# Editing a minibinder against Streptomyces pyridoxamine 5'-phosphate oxidase

The binder covers a largely β-sheet surface of Streptomyces pyridoxamine 5'-phosphate oxidase. Its first strand pairs with a target strand, while its later strands lie over a neighboring nonpolar patch bordered by charged residues.

Target sequence: MTAGRLAEMSGAEALWLLEGSARGRLVLLRRGEPVVRPAAHLDARHLVVRAPVQAASVPPAVTYQVDDLPGSAVPGWSITVMGPATEIAEPHEAAHCRRTLDGWVHGPHDTLLRITP

Starting binder, 71 residues: MRKIYINPDPDVFIMVPMDTDDFDPVSITKEEFKKLAKKAEKIYDLPDGLTLYVFTYKGKKYWALARKKIN

The two are predicted to dock like this:
């Protein structure tokens, strides 16, 4: 079977691929049900995701996924990041991240998450 | 523990467990995915041509994302 196709990748490789996109999707479980929200991201090494979710409703672990390269009907790759997420709440860091992440994040909430190594 | 996975093959699907604190994603072939999707417990239509499936595989519940135009 294809169980060996999943591979943990280096931060440099992830940075290269993620640099070609600023958008992805955050998937989290709420009451046992998957919820998918559009999201934007910074840099794979310091993976910071900005998404329209309530910070209090974010479970300890989340999934962030990027696929669907611009101009392609069939993407040649996808990147899936899974792990623990913590809110970026320190005011200076949060302000910097929002200034840098001038992406489309649409909704009633605006939360910054770090998916930590 | 954070893990970053790359899937270089658009005909291979990643399934993410729903019922555990320990994430061990599973990859499956397109043929296996089609069989599981036919028996999906829940199907969510999403923007941008995506569909999210919830199904049981080897006794565990998983979700998986797929494009609607799976050949």

All structures and binding changes here come from computer prediction, not experiment. Each candidate is built from and compared with the reference, the best design so far, which begins as the starting binder.

## Candidate 1: K3V

Lys3, in the binder's first strand, makes a backbone hydrogen bond with target Met82. With valine there, the design ranks lower.

The binder shifts: Val3 only grazes target Ala14 and Thr80, and binder Arg2 takes over the Met82 bond while leaving target Val81, Ile115 and Thr116. Valine has the same backbone groups, so the cost probably comes indirectly, through altered strand pairing.

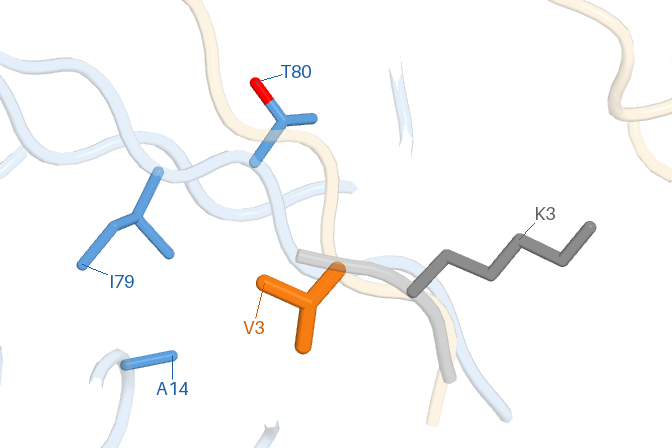
K3V near target Ala14, Ile79 and Thr80, with the old binder laid onto the new pose (old side chain gray, new orange, target residues blue). Throughout, dashed lines are the polar contacts of just the one model drawn; the text counts only contacts that most of the models share.

## Candidate 2: I14F/F23I/R67K

Binder Ile14 touches target Leu6, and Phe23 rests against target Ala61 and Met82. Binder Arg67 forms salt bridges with target Asp67 and Asp68 but lies near the like-charged Arg25. The candidate ranks about level with the reference.

Phe14 adds target Thr80, Ile23 makes only faint contact, and Lys67 keeps just the Asp68 bridge. Gains and losses may cancel.

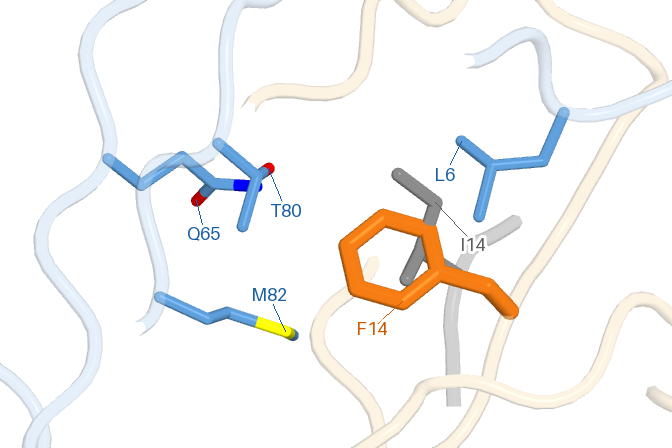
I14F with target Leu6, Gln65, Thr80 and Met82.

## Candidate 3: R2V

Arg2, just before the binder's first strand, lies against target Val81, Ile115, Thr116 and Pro117. Valine leaves predicted binding essentially unchanged.

Val2 keeps the last three contacts and trades Val81 for Pro84, suggesting that positive charge is dispensable here.

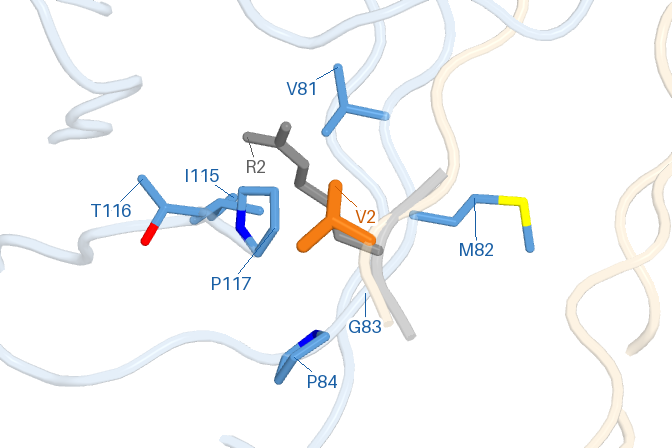
R2V with target Val81, Pro84, Ile115, Thr116 and Pro117.

## Candidate 4: V54E

Val54, in the binder's fifth strand, sits against target Pro34. The glutamate version is a far poorer predicted binder.

No reliable complex emerges. A likely cause is that a carboxylate suits neither the nonpolar proline ring nor the neighboring target Glu33.

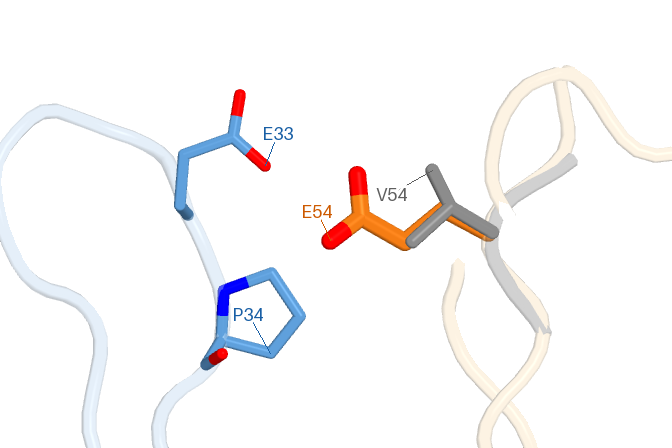
V54E near target Glu33 and Pro34, with the variant laid onto the earlier design's pose.

## Candidate 5: D9N/L52W

Binder Asp9, in a loop, brushes target Gly76, and fifth-strand Leu52 contacts target Pro34. Together the edits are predicted to diminish binding sharply.

The binder's placement becomes uncertain. Tryptophan may be too bulky beside Pro34, though an effect of Asn9 cannot be excluded.

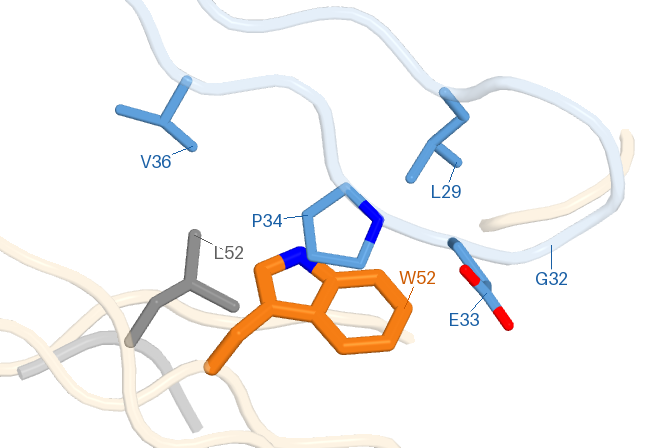
L52W with target Leu29, Glu33, Pro34 and Val36.

## Candidate 6: Y5L/K42H

First-strand Tyr5 touches target Leu6 and hydrogen-bonds to Thr80, backbone to backbone. Binder Lys42 forms a salt bridge with target Glu33. The ranking hardly moves.

Leu5 keeps both interactions and adds target Glu8, while His42 has no lasting partner. The salt bridge seems expendable, unless Leu5 compensates.

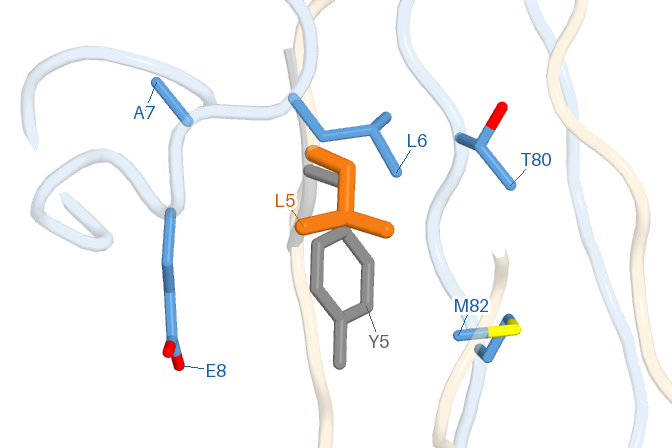
Y5L with target Leu6, Glu8 and Thr80.

## Candidate 7: N7Q

Asn7, in the binder's first strand, makes a backbone hydrogen bond with target Ser78. Glutamine gives a comparable predicted binder.

The bond persists, as expected for an interaction that does not use the side chain.

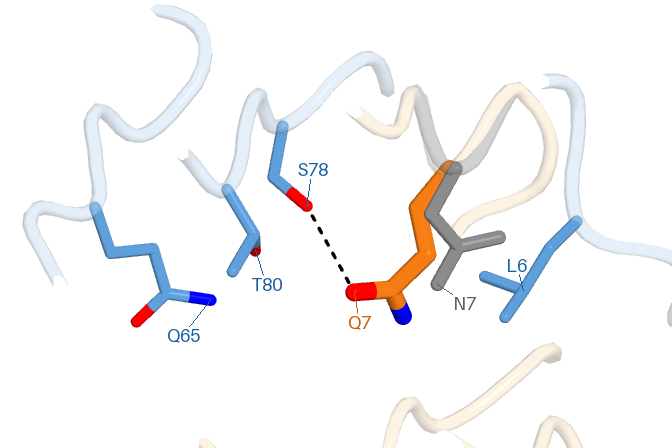
N7Q with target Gln65, Ser78 and Thr80.

## Candidate 8: V12T/L52A/L65D

Binder Val12 has no consistent target contact, Leu52 touches target Pro34, and sixth-strand Leu65 skims target Arg25, Val27 and Gln65. This combination ranks far lower.

No dependable pose is found. Alanine removes nonpolar bulk and aspartate brings charge into the sheet, so either could disturb the interface or the binder's fold. The three edits cannot be separated.

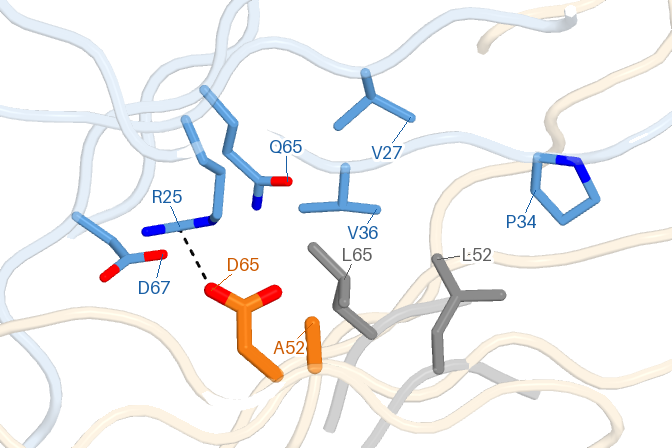
L65D and L52A with target Arg25, Val27, Pro34 and Gln65.

## Candidate 9: R2S/N7S

Binder Arg2 lies against target Val81 and Ile115 through Pro117, while Asn7 pairs with target Ser78. Two serines neither boost nor diminish predicted binding appreciably.

Ser2 hydrogen-bonds to the Thr116 backbone and touches Pro117, and Ser7 preserves the strand pairing. Both positions appear tolerant.

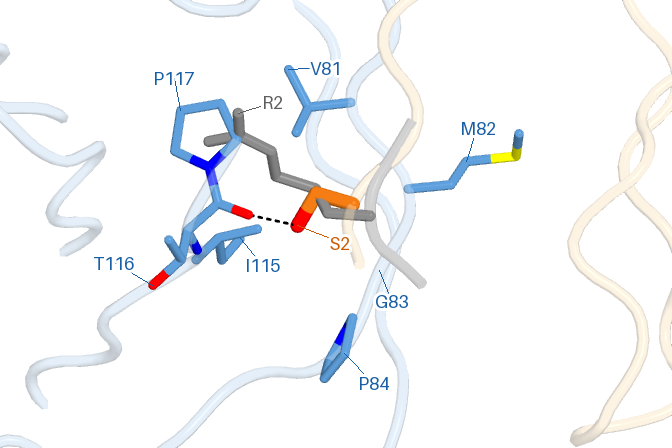
R2S with target Ile115, Thr116 and Pro117.

## Candidate 10: Y5F

Binder Tyr5 contacts target Leu6 and pairs with the Thr80 backbone. Removing its hydroxyl is predicted to boost binding, and this candidate becomes the reference.

Phe5 retains both interactions and adds target Glu8, while binder Phe23 reaches target Pro84. Leu5 also touched Glu8 without an overall gain, so that contact is an incomplete explanation. A wholly nonpolar ring may simply fit better.

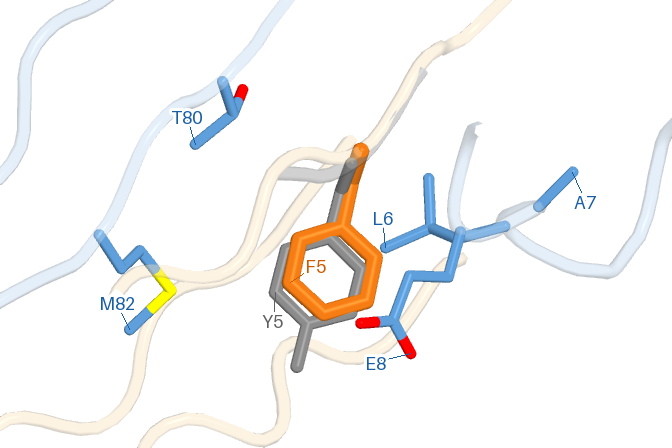
Y5F with target Leu6, Glu8, Thr80 and Met82.

## Candidate 11: P8T/R67P

Binder Pro8, in a loop, lightly touches target Trp77. Sixth-strand Arg67 bridges to target Asp67 but sits close to Arg25. The pair ranks higher, and both edits carry forward.

Thr8 grazes target Gly76 and Trp77, and Pro67 makes no regular contact. Relief of charge repulsion could help, but Lys67 also avoided Arg25 in candidate 2 without a net gain. A change in backbone shape at either position is also possible.

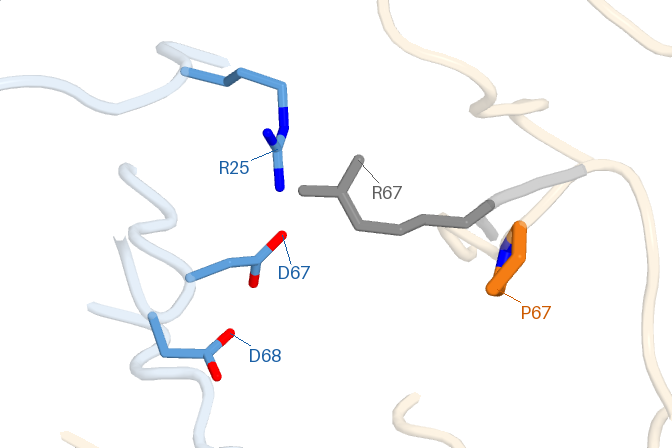
R67P with target Arg25, Asp67 and Asp68.

## Candidate 12: W63L

Trp63, in the binder's sixth strand, covers target Val27 and Thr63. Leucine makes the design a poorer predicted binder.

Leu63 touches target Pro34 instead, and binder Ile6 loses its backbone bond to target Ala7. The smaller side chain probably cannot span the surface that the indole covers.

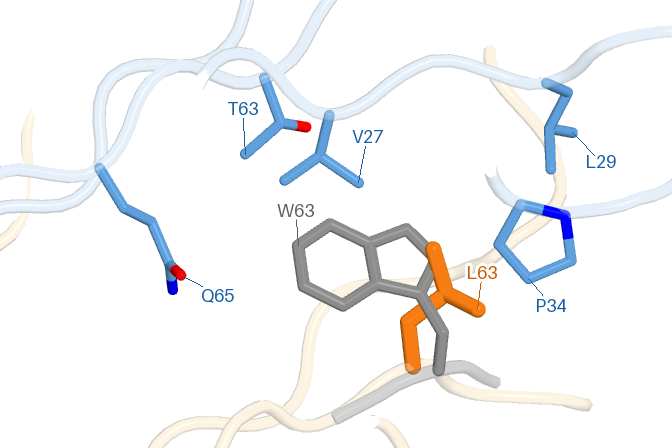
W63L with target Val27, Pro34 and Thr63.

## Candidate 13: T20E

In the current reference, binder Thr20 rests on target Leu29 from a loop. The glutamate variant ranks about the same.

Glu20 leaves Leu29 and only brushes target Pro60, so this peripheral contact seems to contribute little.

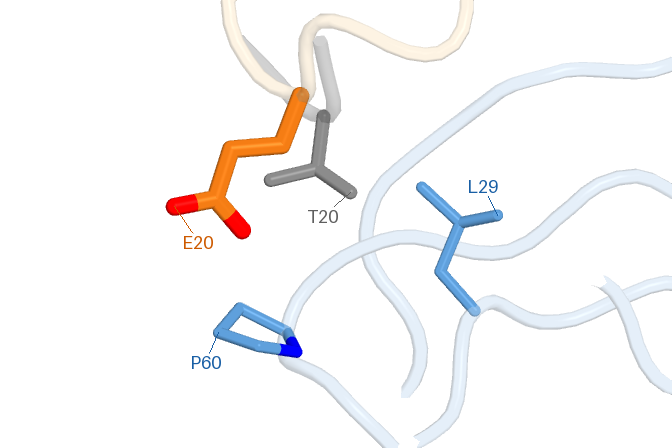
T20E with target Leu29 and Pro60.

## Candidate 14: R2K/F5Y

Binder Arg2 now hydrogen-bonds to the backbones of target Ala44, Arg45 and Ile115, and lies along Ile115 through Pro117. Phe5 touches target Leu6 and Glu8 and pairs with Thr80. These edits are predicted to diminish binding.

Of its hydrogen bonds, position 2 keeps only the one to Arg45, while Tyr5 has the same partners as Phe5. Restoring the hydroxyl plausibly undoes the gain of candidate 10, though lysine may share responsibility.

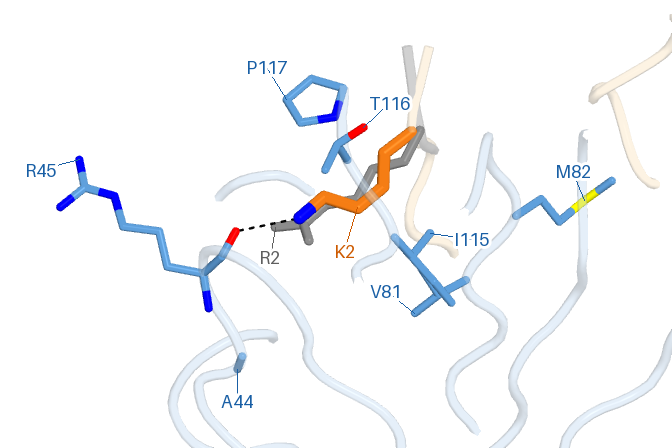
R2K with target Ala44, Arg45, Ile115 and Pro117.

## Candidate 15: I6L/S27W/P47E

Binder Ile6 touches target Met9 and Ile79 and makes a backbone bond with Ala7. Third-strand Ser27 touches target Leu6, and Pro47, in a loop, has no stable contact. The result is a better predicted binder, which becomes the reference with all three edits.

The binder's new Leu6 keeps Ile79 and meets target helix residues Glu13 and Leu17, giving up Met9 and Ala7. Trp27 lies against the target's Leu6, and Glu47 remains unengaged. Improved nonpolar packing is plausible, but no edit is tested alone.

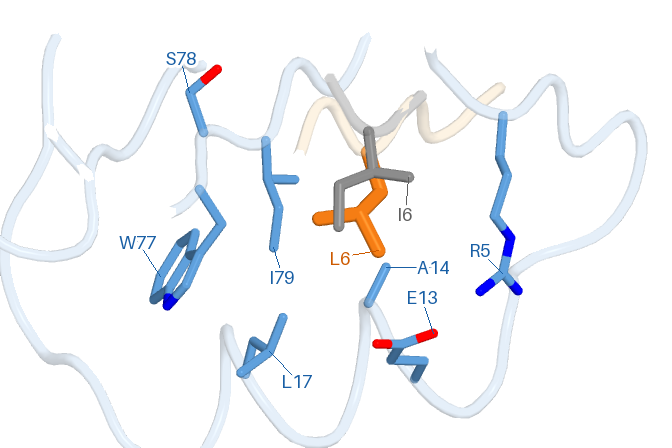
I6L with target Glu13, Leu17 and Ile79.

## Candidate 16: P25L/L65T

Binder Pro25, in a loop, contacts target Met82, and Leu65 contacts target Gln65. Predicted binding holds roughly steady.

Leu25 moves to target Leu6 and bonds to its backbone, while Thr65 hydrogen-bonds to target Arg25 and Gln65. Meanwhile binder Phe5 leaves target Met82 and Ile14 leaves Thr80, which may offset the new bonds.

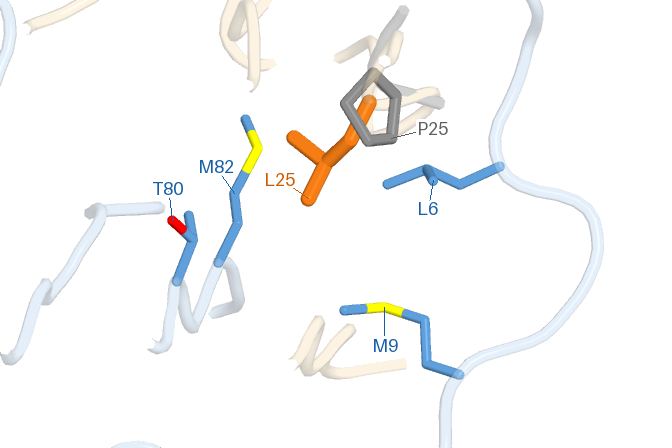
P25L with target Leu6, Met9, Thr80 and Met82.

## Candidate 17: T8I/W63L

Binder Thr8 skims target Gly76 and Trp77, and Trp63 covers target Val27 and Thr63. The candidate ranks far below the reference.

The complex can no longer be modelled with confidence. W63L was already unfavorable alone, and the larger drop may reflect Ile8 or the changed background.

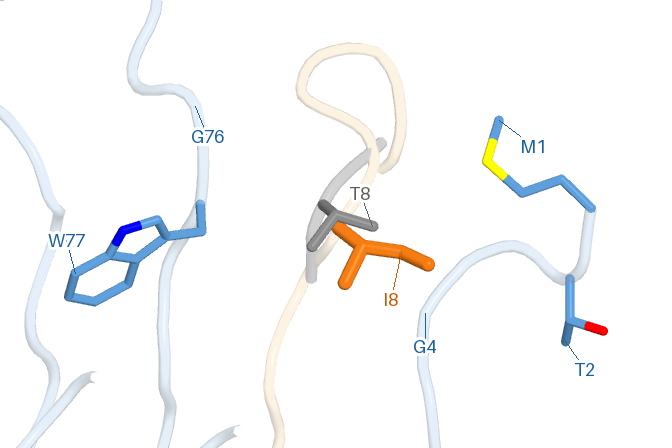
T8I near target Gly76 and Trp77, with the variant laid onto the earlier design's pose.

## What this target wants from a binder

The best design is candidate 15, carrying Y5F/I6L/P8T/S27W/P47E/R67P. It ranks far higher than the start and has a confidently predicted interface.

Final sequence: MRKIFLNTDPDVFIMVPMDTDDFDPVWITKEEFKKLAKKAEKIYDLEDGLTLYVFTYKGKKYWALAPKKIN

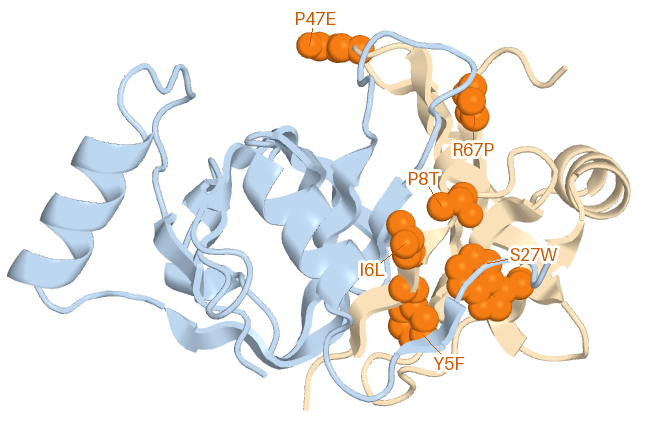
The final complex, with the target pale blue, the binder pale orange and side chains that differ from the start as orange spheres.

The predictions favor a first strand whose positions 3, 5 and 7 pair with the backbones of target Met82, Thr80 and Ser78. They prefer lysine to valine at 3 and phenylalanine to tyrosine at 5, while position 7 accepts several polar residues. Binder Leu6 and Trp27 add nonpolar contacts, although their support is shared with P47E, just as Thr8 and Pro67 are supported only as a pair.

On the neighboring patch, the predictions favor a large aromatic at binder position 63, over target Val27 and Thr63, and moderate aliphatic side chains at 52 and 54, against target Pro34. They argue against glutamate at 54, leucine at 63 and, less certainly, a much larger or smaller residue at 52. Binder positions 2, 20 and 42 look more forgiving, and extra hydrogen bonds alone do not guarantee better predicted binding.